A glutamate on one of the target's helices stands out at this binding site: in the starting design, an antibody Fv, both an arginine and a lysine pair with its charge. The target is the (P)ppGpp synthetase of Orientia tsutsugamushi, or possibly one domain of it. Every structure and outcome here is computed, and no binding has been measured.

Target sequence: MNQDKVELLLIKLLDRLNNIKTIFIKPAKRRQEIILETQQEFIPLAEYLKLPKIAIELNKYCELYAT

Starting design: VH: EVQLVESGGGLVQPGGSLRLSCAASGFIFGTYNMNWVRQAPGKGLEWVGEIKRKKDSYTTHYAESVKGRFTISRDDSKNSLYLQMNSLKTEDTAVYYCARALKIKIGGTLFRLNVDPWGQGTTVTVSS VL: DIVMTQTPLSLSVTPGQPASISCKSSQSLVDSNGESVLNWVLQKPGQSPQRLIYEASNRDSGVPDRFSGSGSGTDFTLKISRVEAEDVGVYYCMQFLDPLTFGQGTKLEIK

Computed backbone of the complex, before any changes:
Amino acid sequence: MNQDKVELLLIKLLDRLNNIKTIFIKPAKRRQEIILETQQEFIPLAEYLKLPKIAIELNKYCELYAT
Amino acid sequence: EVQLVESGGGLVQPGGSLRLSCAASGFIFGTYNMNWVRQAPGKGLEWVGEIKRKKDSYTTHYAESVKGRFTISRDDSKNSLYLQMNSLKTEDTAVYYCARALKIKIGGTLFRLNVDPWGQGTTVTVSS
Amino acid sequence: DIVMTQTPLSLSVTPGQPASISCKSSQSLVDSNGESVLNWVLQKPGQSPQRLIYEASNRDSGVPDRFSGSGSGTDFTLKISRVEAEDVGVYYCMQFLDPLTFGQGTKLEIK
């Protein structure tokens, strides 16, 4: 993957990390969608980019808000 | 650290059965598609089959050489991948590896990501 | 299935000389993000396969810069600018559009 695509994916990953901390302001349906997408797409992305601390943190917020 | 550890290989007679396991650690197993790949002695690498992640309904696909004889399954709660091999033939003699793959959709774009550790393999010998 | 064809199947090289391995696919390996879904792996004697190059041209961590991958679509090349004794083994191209398929392998030996 070329450097421009890696930078884009990293920006999207970091944006998701910031946004998941405040998903409690979203309607319940949108929160569920964000949690599911984060679990299925962004956590594996963080692992692929060799950022395991971000993957763990994303998972923590997904579990926190999954009720 | 990401690890894949294959086990369950051994010596078996033609027509016999054997079950291989692949134990995963250091990553979130349930988000990945999983593959079995084998290598006969002195030969190249051959794809055996795949099982998709839960999101993709655990769908399985097999190489023609093993279809109807081999079954791939997974248990995400145990971080484990399995290969049930029935009606074994001498040509199934090989080292068997598991490998993970990832297909993700970010911002409407689909990315196919092959993620790189291979295990050390487990040896299956089918002979009289 | 996507058929991967490697040439040559065997290569004998004097140390310090370049080597080049070709891989051709039966159909385009470009995915929806514009990347070629093609890896090069090396299997050293007695070892498991190890990734060298991912997405046609990107060196994996710890891979010496004498290794380079190029190509897009259906035609790919792995080059070693100066072969060293530690480079012996079998080189495979592999694609992972769906399902995984491999080239036949190229055995690299030191002359």

Numbering is sequential along each chain rather than following an antibody scheme. Antibody residues are labelled heavy or light, and unlabelled residues, such as that glutamate, E41, are the target's.

## Mutant 1

The heavy chain takes I to T at position 28 and T to Y at 31, and the light chain E to D at 35. Heavy I28 rests against I43 and E47, heavy T31 against P44, and light E35 grazes M1, N2 and K5. Predicted affinity rises, and this becomes the working design.

Heavy T28 adds a hydrogen bond to E47, heavy Y31 covers Q39 and P44, and light D35 forms a salt bridge with K5, although heavy I106 loses some packing. Better polar pairing and a broader side chain may both help.

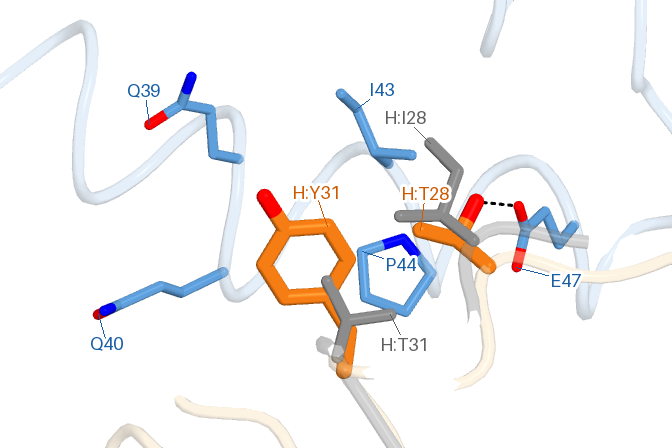
Heavy T to Y at 31 and I to T at 28 near Q39, P44 and E47, with old side chains gray, new ones orange and target residues blue. Throughout, dashed lines are the polar contacts of just the one model drawn; the discussion ignores those that don't recur across predictions.

## Mutant 2

The mutations are heavy Y to L at position 32 and I to D at 106. The tyrosine touches P44 and hydrogen-bonds to E47, while the isoleucine lies against K12 and F42. Predicted binding is far weaker, with no reliable placement on the target. Burying a charge beside F42 may be costly, as may losing the tyrosine's bond.

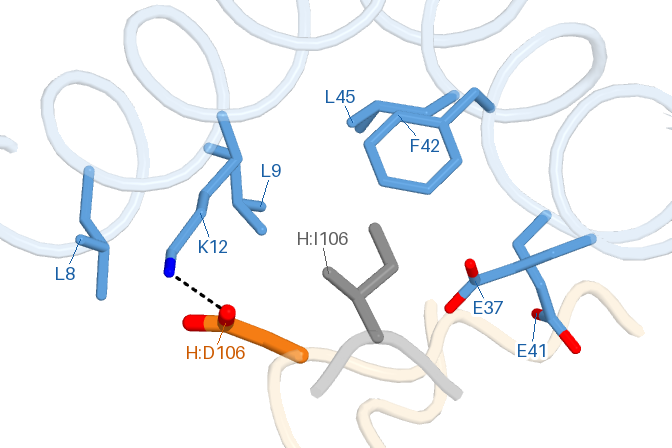
Heavy I to D at 106, with K12, F42 and L45.

## Mutant 3

Heavy T to I at position 28 removes a hydroxyl bonded to E47, and heavy L to Y at 113 replaces a leucine touching Y48. Predicted affinity falls sharply, leaving the complex undefined. The starting design accommodates heavy I28, so crowding by the new tyrosine is the likelier cause.

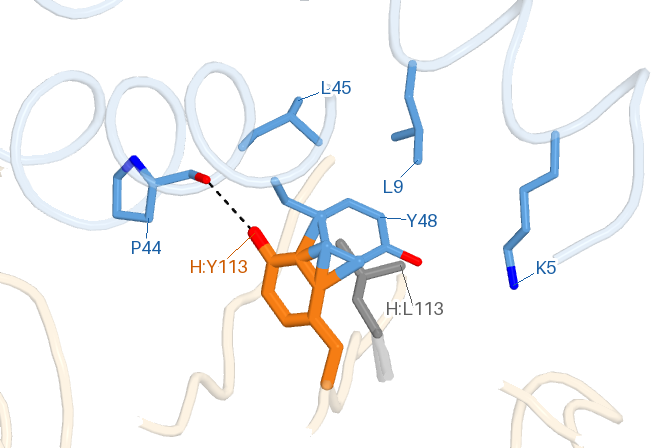
Heavy L to Y at 113, with L45 and Y48.

## Mutant 4

Heavy F to N at position 27 accompanies heavy I to E at 106. The phenylalanine only brushes E47, whereas the isoleucine meets K12 and F42. The pair is predicted to weaken binding greatly, and no dependable arrangement emerges. An acid again seems ill suited to this patch, though losing the phenylalanine could also unsettle its loop.

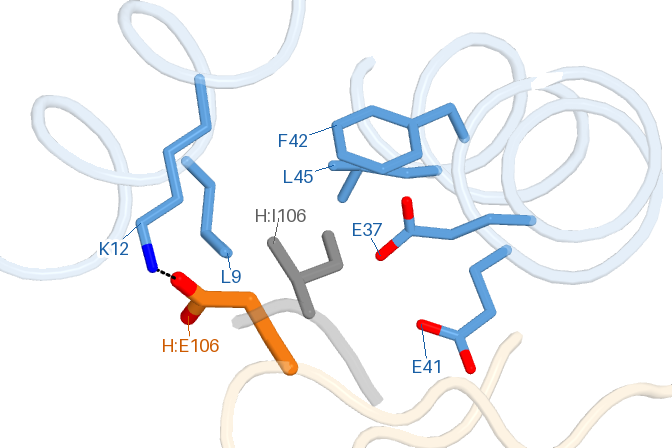
Heavy I to E at 106, with K12, E41 and F42.

## Mutant 5

This mutant combines heavy G to H at position 107, at the fringe of E37, with heavy L to T at 113, against Y48. Predicted binding is much weaker, and the geometry is too uncertain to read contacts. The loop may need glycine's flexibility, or Y48 a larger nonpolar partner.

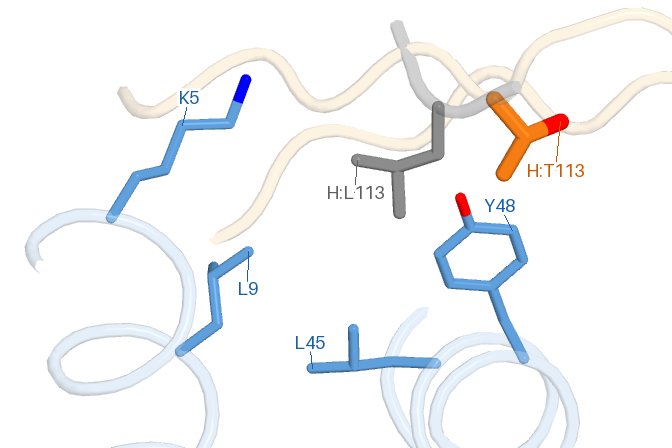
Heavy L to T at 113, with L45 and Y48.

## Mutant 6

Heavy Y to L at position 32 returns, now with heavy I to L at 106. The tyrosine contacts P44 and E47, and the isoleucine K12 and F42. Predicted affinity falls.

Heavy L106 keeps both partners, but heavy L32 loses the E47 bond and hardly reaches P44, a plausible source of the loss. Mutant 2 differs only at heavy 106, so leucine is better tolerated there than aspartate.

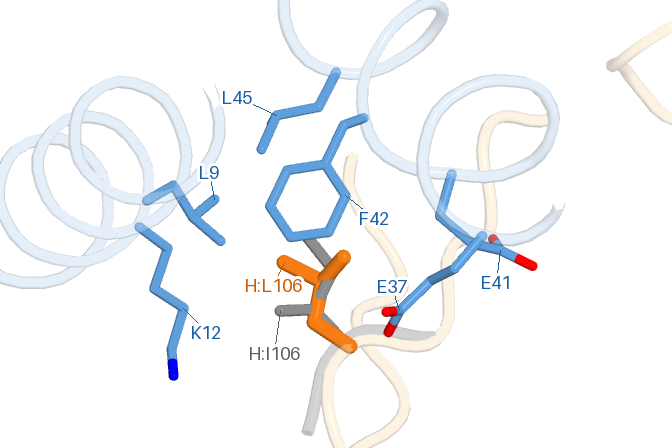
Heavy I to L at 106, with K12 and F42.

## Mutant 7

Two heavy side chains shrink: I to G at position 104, which lies on E41 and L45, and L to V at 113, which lies on Y48. Predicted binding is weaker.

The antibody shifts on the target. Heavy V113 still reaches Y48, but heavy G104 only skims E41, and heavy F111 leaves K5 and L9. The isoleucine's bulk may help seat the whole loop.

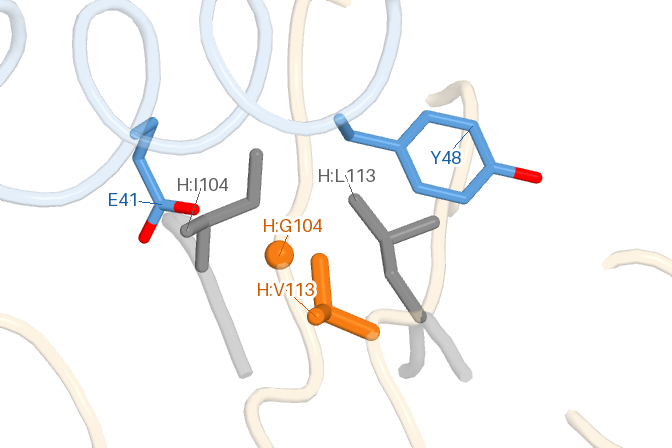
Heavy L to V at 113 and I to G at 104 near E41 and Y48, with the old binder overlaid on the new pose.

## Mutant 8

The heavy chain takes Y to W at position 32, L to F at 102 and I to T at 106. The tyrosine meets P44 and E47, the leucine P44 and Y48, and the isoleucine K12 and F42. Predicted affinity falls steeply, without a trustworthy complex. Larger rings may crowd P44, and threonine offers F42 less nonpolar surface.

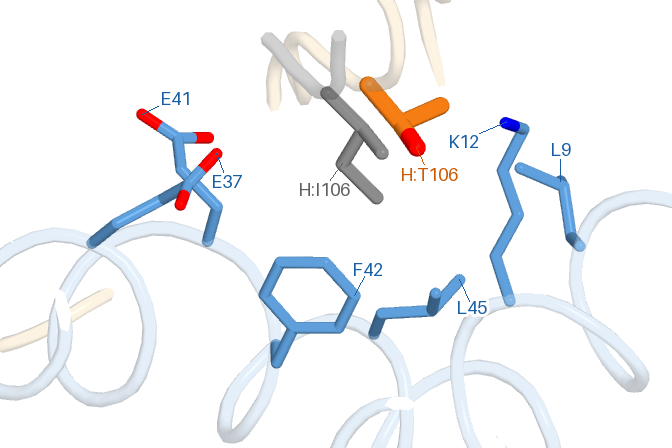
Heavy I to T at 106, with K12 and F42.

## Mutant 9

Heavy F to R at position 111 joins light D to R at 35 and light E to I at 55. The phenylalanine covers K5 and L9, and both acids form salt bridges with K5. Together they are predicted to weaken binding severely, and the antibody's position becomes uncertain. The likely reason is that K5 faces repelling arginines in place of attracting acids.

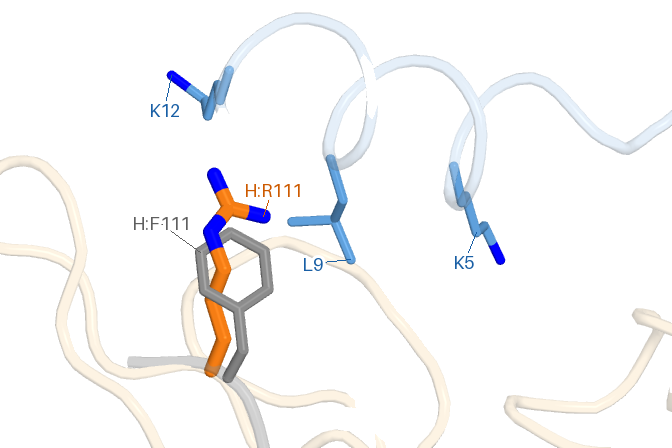
Heavy F to R at 111, with K5, L9 and K12.

## Mutant 10

Here the mutations are heavy L to I at position 102, heavy F to V at 111 and light E to D at 55. The leucine touches P44 and Y48, the phenylalanine K5 and L9, and the glutamate pairs with K5. Predicted binding is weaker.

Heavy I102 loses its close packing, heavy V111 meets M1, L9 and Y48, and light D55 bonds to the M1 backbone instead of K5. Even conservative swaps alter shape and reach, which may matter around K5.

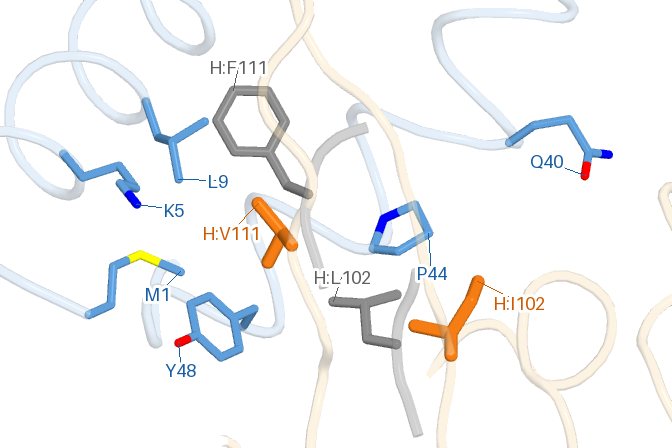
Heavy F to V at 111 and L to I at 102, with K5, L9, P44 and Y48.

## Mutant 11

Heavy R to P at position 112 comes with light S to D at 32. The arginine grazes K5, and the serine has no lasting target contact. Predicted affinity rises, and both mutations enter the working design.

Neither position gains a contact, but heavy K55 now rests on E41, the heavy G107 backbone bonds to E37, and heavy F111 reaches K12. Proline may steady the loop, and a more negative antibody surface may suit the target's lysines.

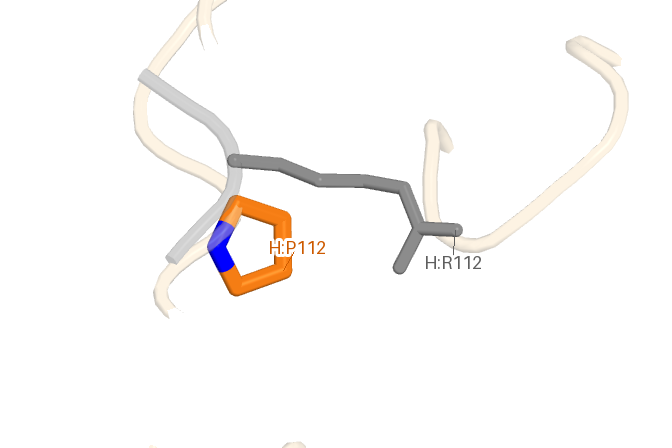
Heavy R to P at 112, with no target residue near enough to draw.

## Mutant 12

Heavy Y to M at position 31 replaces a ring now spanning I43, P44 and E47, while light D to T at 35 replaces a salt-bridge partner of K5. The combination is predicted to weaken binding.

Heavy M31 touches Q39 and P44, light T35 touches K5 without pairing charges, and the recent gains at E37 and K12 disappear. Losing the ring's coverage may contribute, but the two effects cannot be separated.

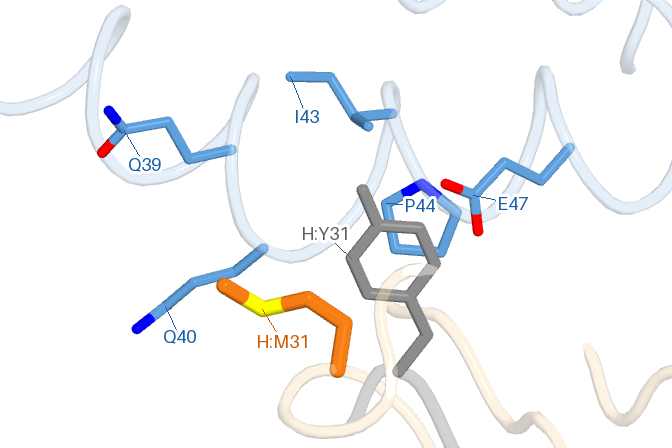
Heavy Y to M at 31, with Q39, I43, P44 and E47.

## Mutant 13

The heavy chain takes Y to V at position 31, R to Y at 53 and N to M at 114. The tyrosine covers I43, P44 and E47, the arginine bonds to E41 and the Q40 backbone, and the asparagine touches Y48. Predicted binding is far weaker.

Heavy V31 retains only P44, heavy Y53 offers E41 a hydrogen bond instead of a salt bridge, and heavy M114 stays on Y48. Reduced packing and the lost charge pair probably add up.

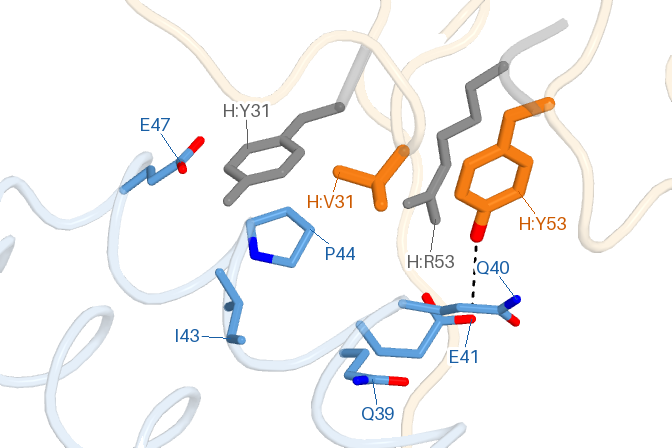
Heavy Y to V at 31 and R to Y at 53, with Q40, E41 and P44.

## Mutant 14

Heavy L to S at position 102 is paired with light N to S at 58. The leucine sits against Y48, and the asparagine touches N2 and bonds to its backbone. Predicted affinity falls a long way.

Neither serine keeps those contacts, and heavy T28 and heavy Y31 let go of E47. The shorter side chains seem to leave both regions poorly supported.

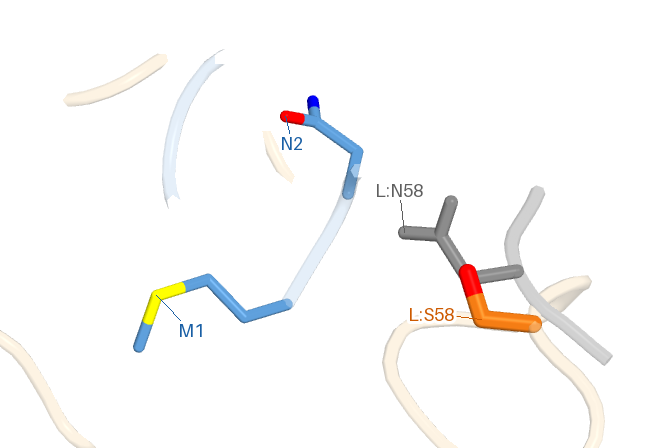
Light N to S at 58, with M1 and N2.

## Mutant 15

The heavy mutations are K to H at position 55, I to Y at 104 and N to M at 114. The lysine touches Q40 and pairs with E41, the isoleucine meets E41 and L45, and the asparagine Y48. Predicted binding is much weaker, with no credible bound structure. Tyrosine may be too bulky beside L45, although heavy M114, shared with mutant 13, is also suspect.

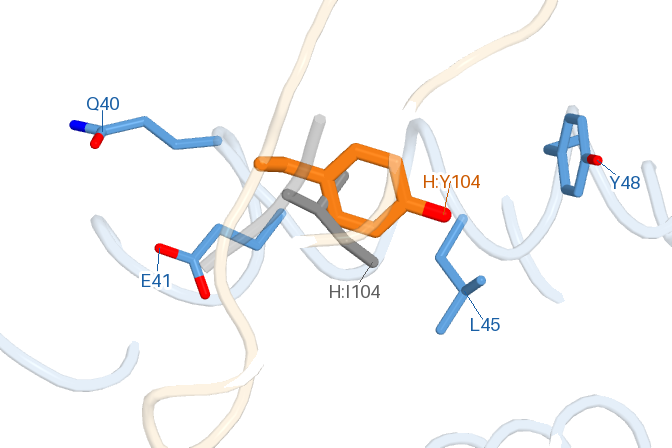
Heavy I to Y at 104, with E41, L45 and Y48.

## Mutant 16

Heavy K to A at position 55 and K to R at 105 join light D to S at 35. Heavy K55 touches Q40 and pairs with E41, heavy K105 makes a backbone hydrogen bond with E41, and light D35 pairs with K5. The set is predicted to strengthen binding and is carried forward.

Heavy A55 still touches Q40, heavy R105 keeps the backbone bond, and light S35 hydrogen-bonds to N2. These contacts do not fully explain the gain. The lost salt bridges may be dispensable because heavy R53 still pairs with E41, and light D31 and light E55 with K5.

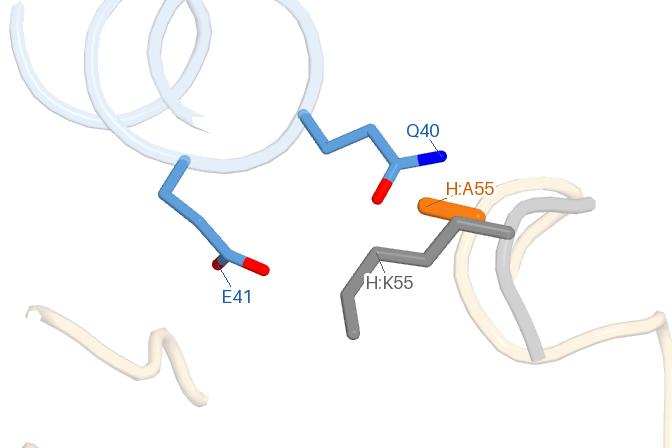
Heavy K to A at 55, with Q40 and E41.

## The resulting design

Mutant 16, which also builds on mutants 1 and 11, ranks best overall, with predicted binding far stronger than that of the starting design.

Final sequence: VH: EVQLVESGGGLVQPGGSLRLSCAASGFTFGYYNMNWVRQAPGKGLEWVGEIKRKADSYTTHYAESVKGRFTISRDDSKNSLYLQMNSLKTEDTAVYYCARALKIRIGGTLFPLNVDPWGQGTTVTVSS VL: DIVMTQTPLSLSVTPGQPASISCKSSQSLVDDNGSSVLNWVLQKPGQSPQRLIYEASNRDSGVPDRFSGSGSGTDFTLKISRVEAEDVGVYYCMQFLDPLTFGQGTKLEIK

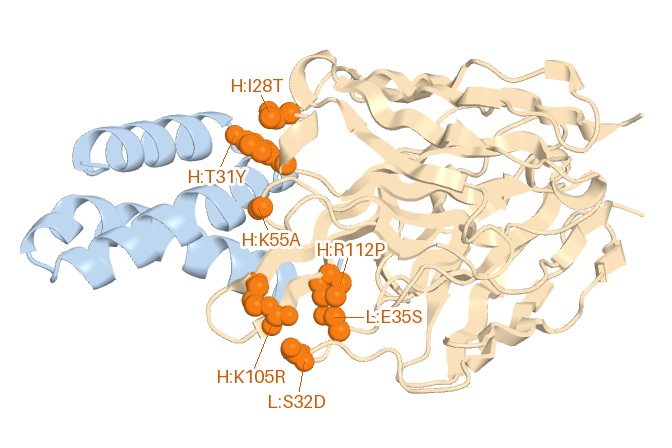
The whole final complex, with the target pale blue, the binder pale orange and side chains that differ from the start as orange spheres.

## What this target wants

Because the mutations come in groups, preferences at single positions are largely inferences. The predictions favor a nonpolar core from the third heavy-chain binding loop: leucines at heavy 102 and 113 against Y48, isoleucines at heavy 104 and 106 against L45 and F42, and phenylalanine at heavy 111 across K5, L8, L9 and K12. Glycine at heavy 107 and proline at heavy 112 appear to support this loop.

Around that core, they favor hydroxyls at heavy 28 and 32 for E47, a broad ring at heavy 31 over P44, arginine at heavy 53 for E41, acids at light 31 and 55 for K5, and asparagine at light 58 for N2. Small neutral residues can serve at heavy 55 and light 35. They disfavor charged or polar replacements for the core's nonpolar side chains, changes in their size or branching, and positive charge near K5.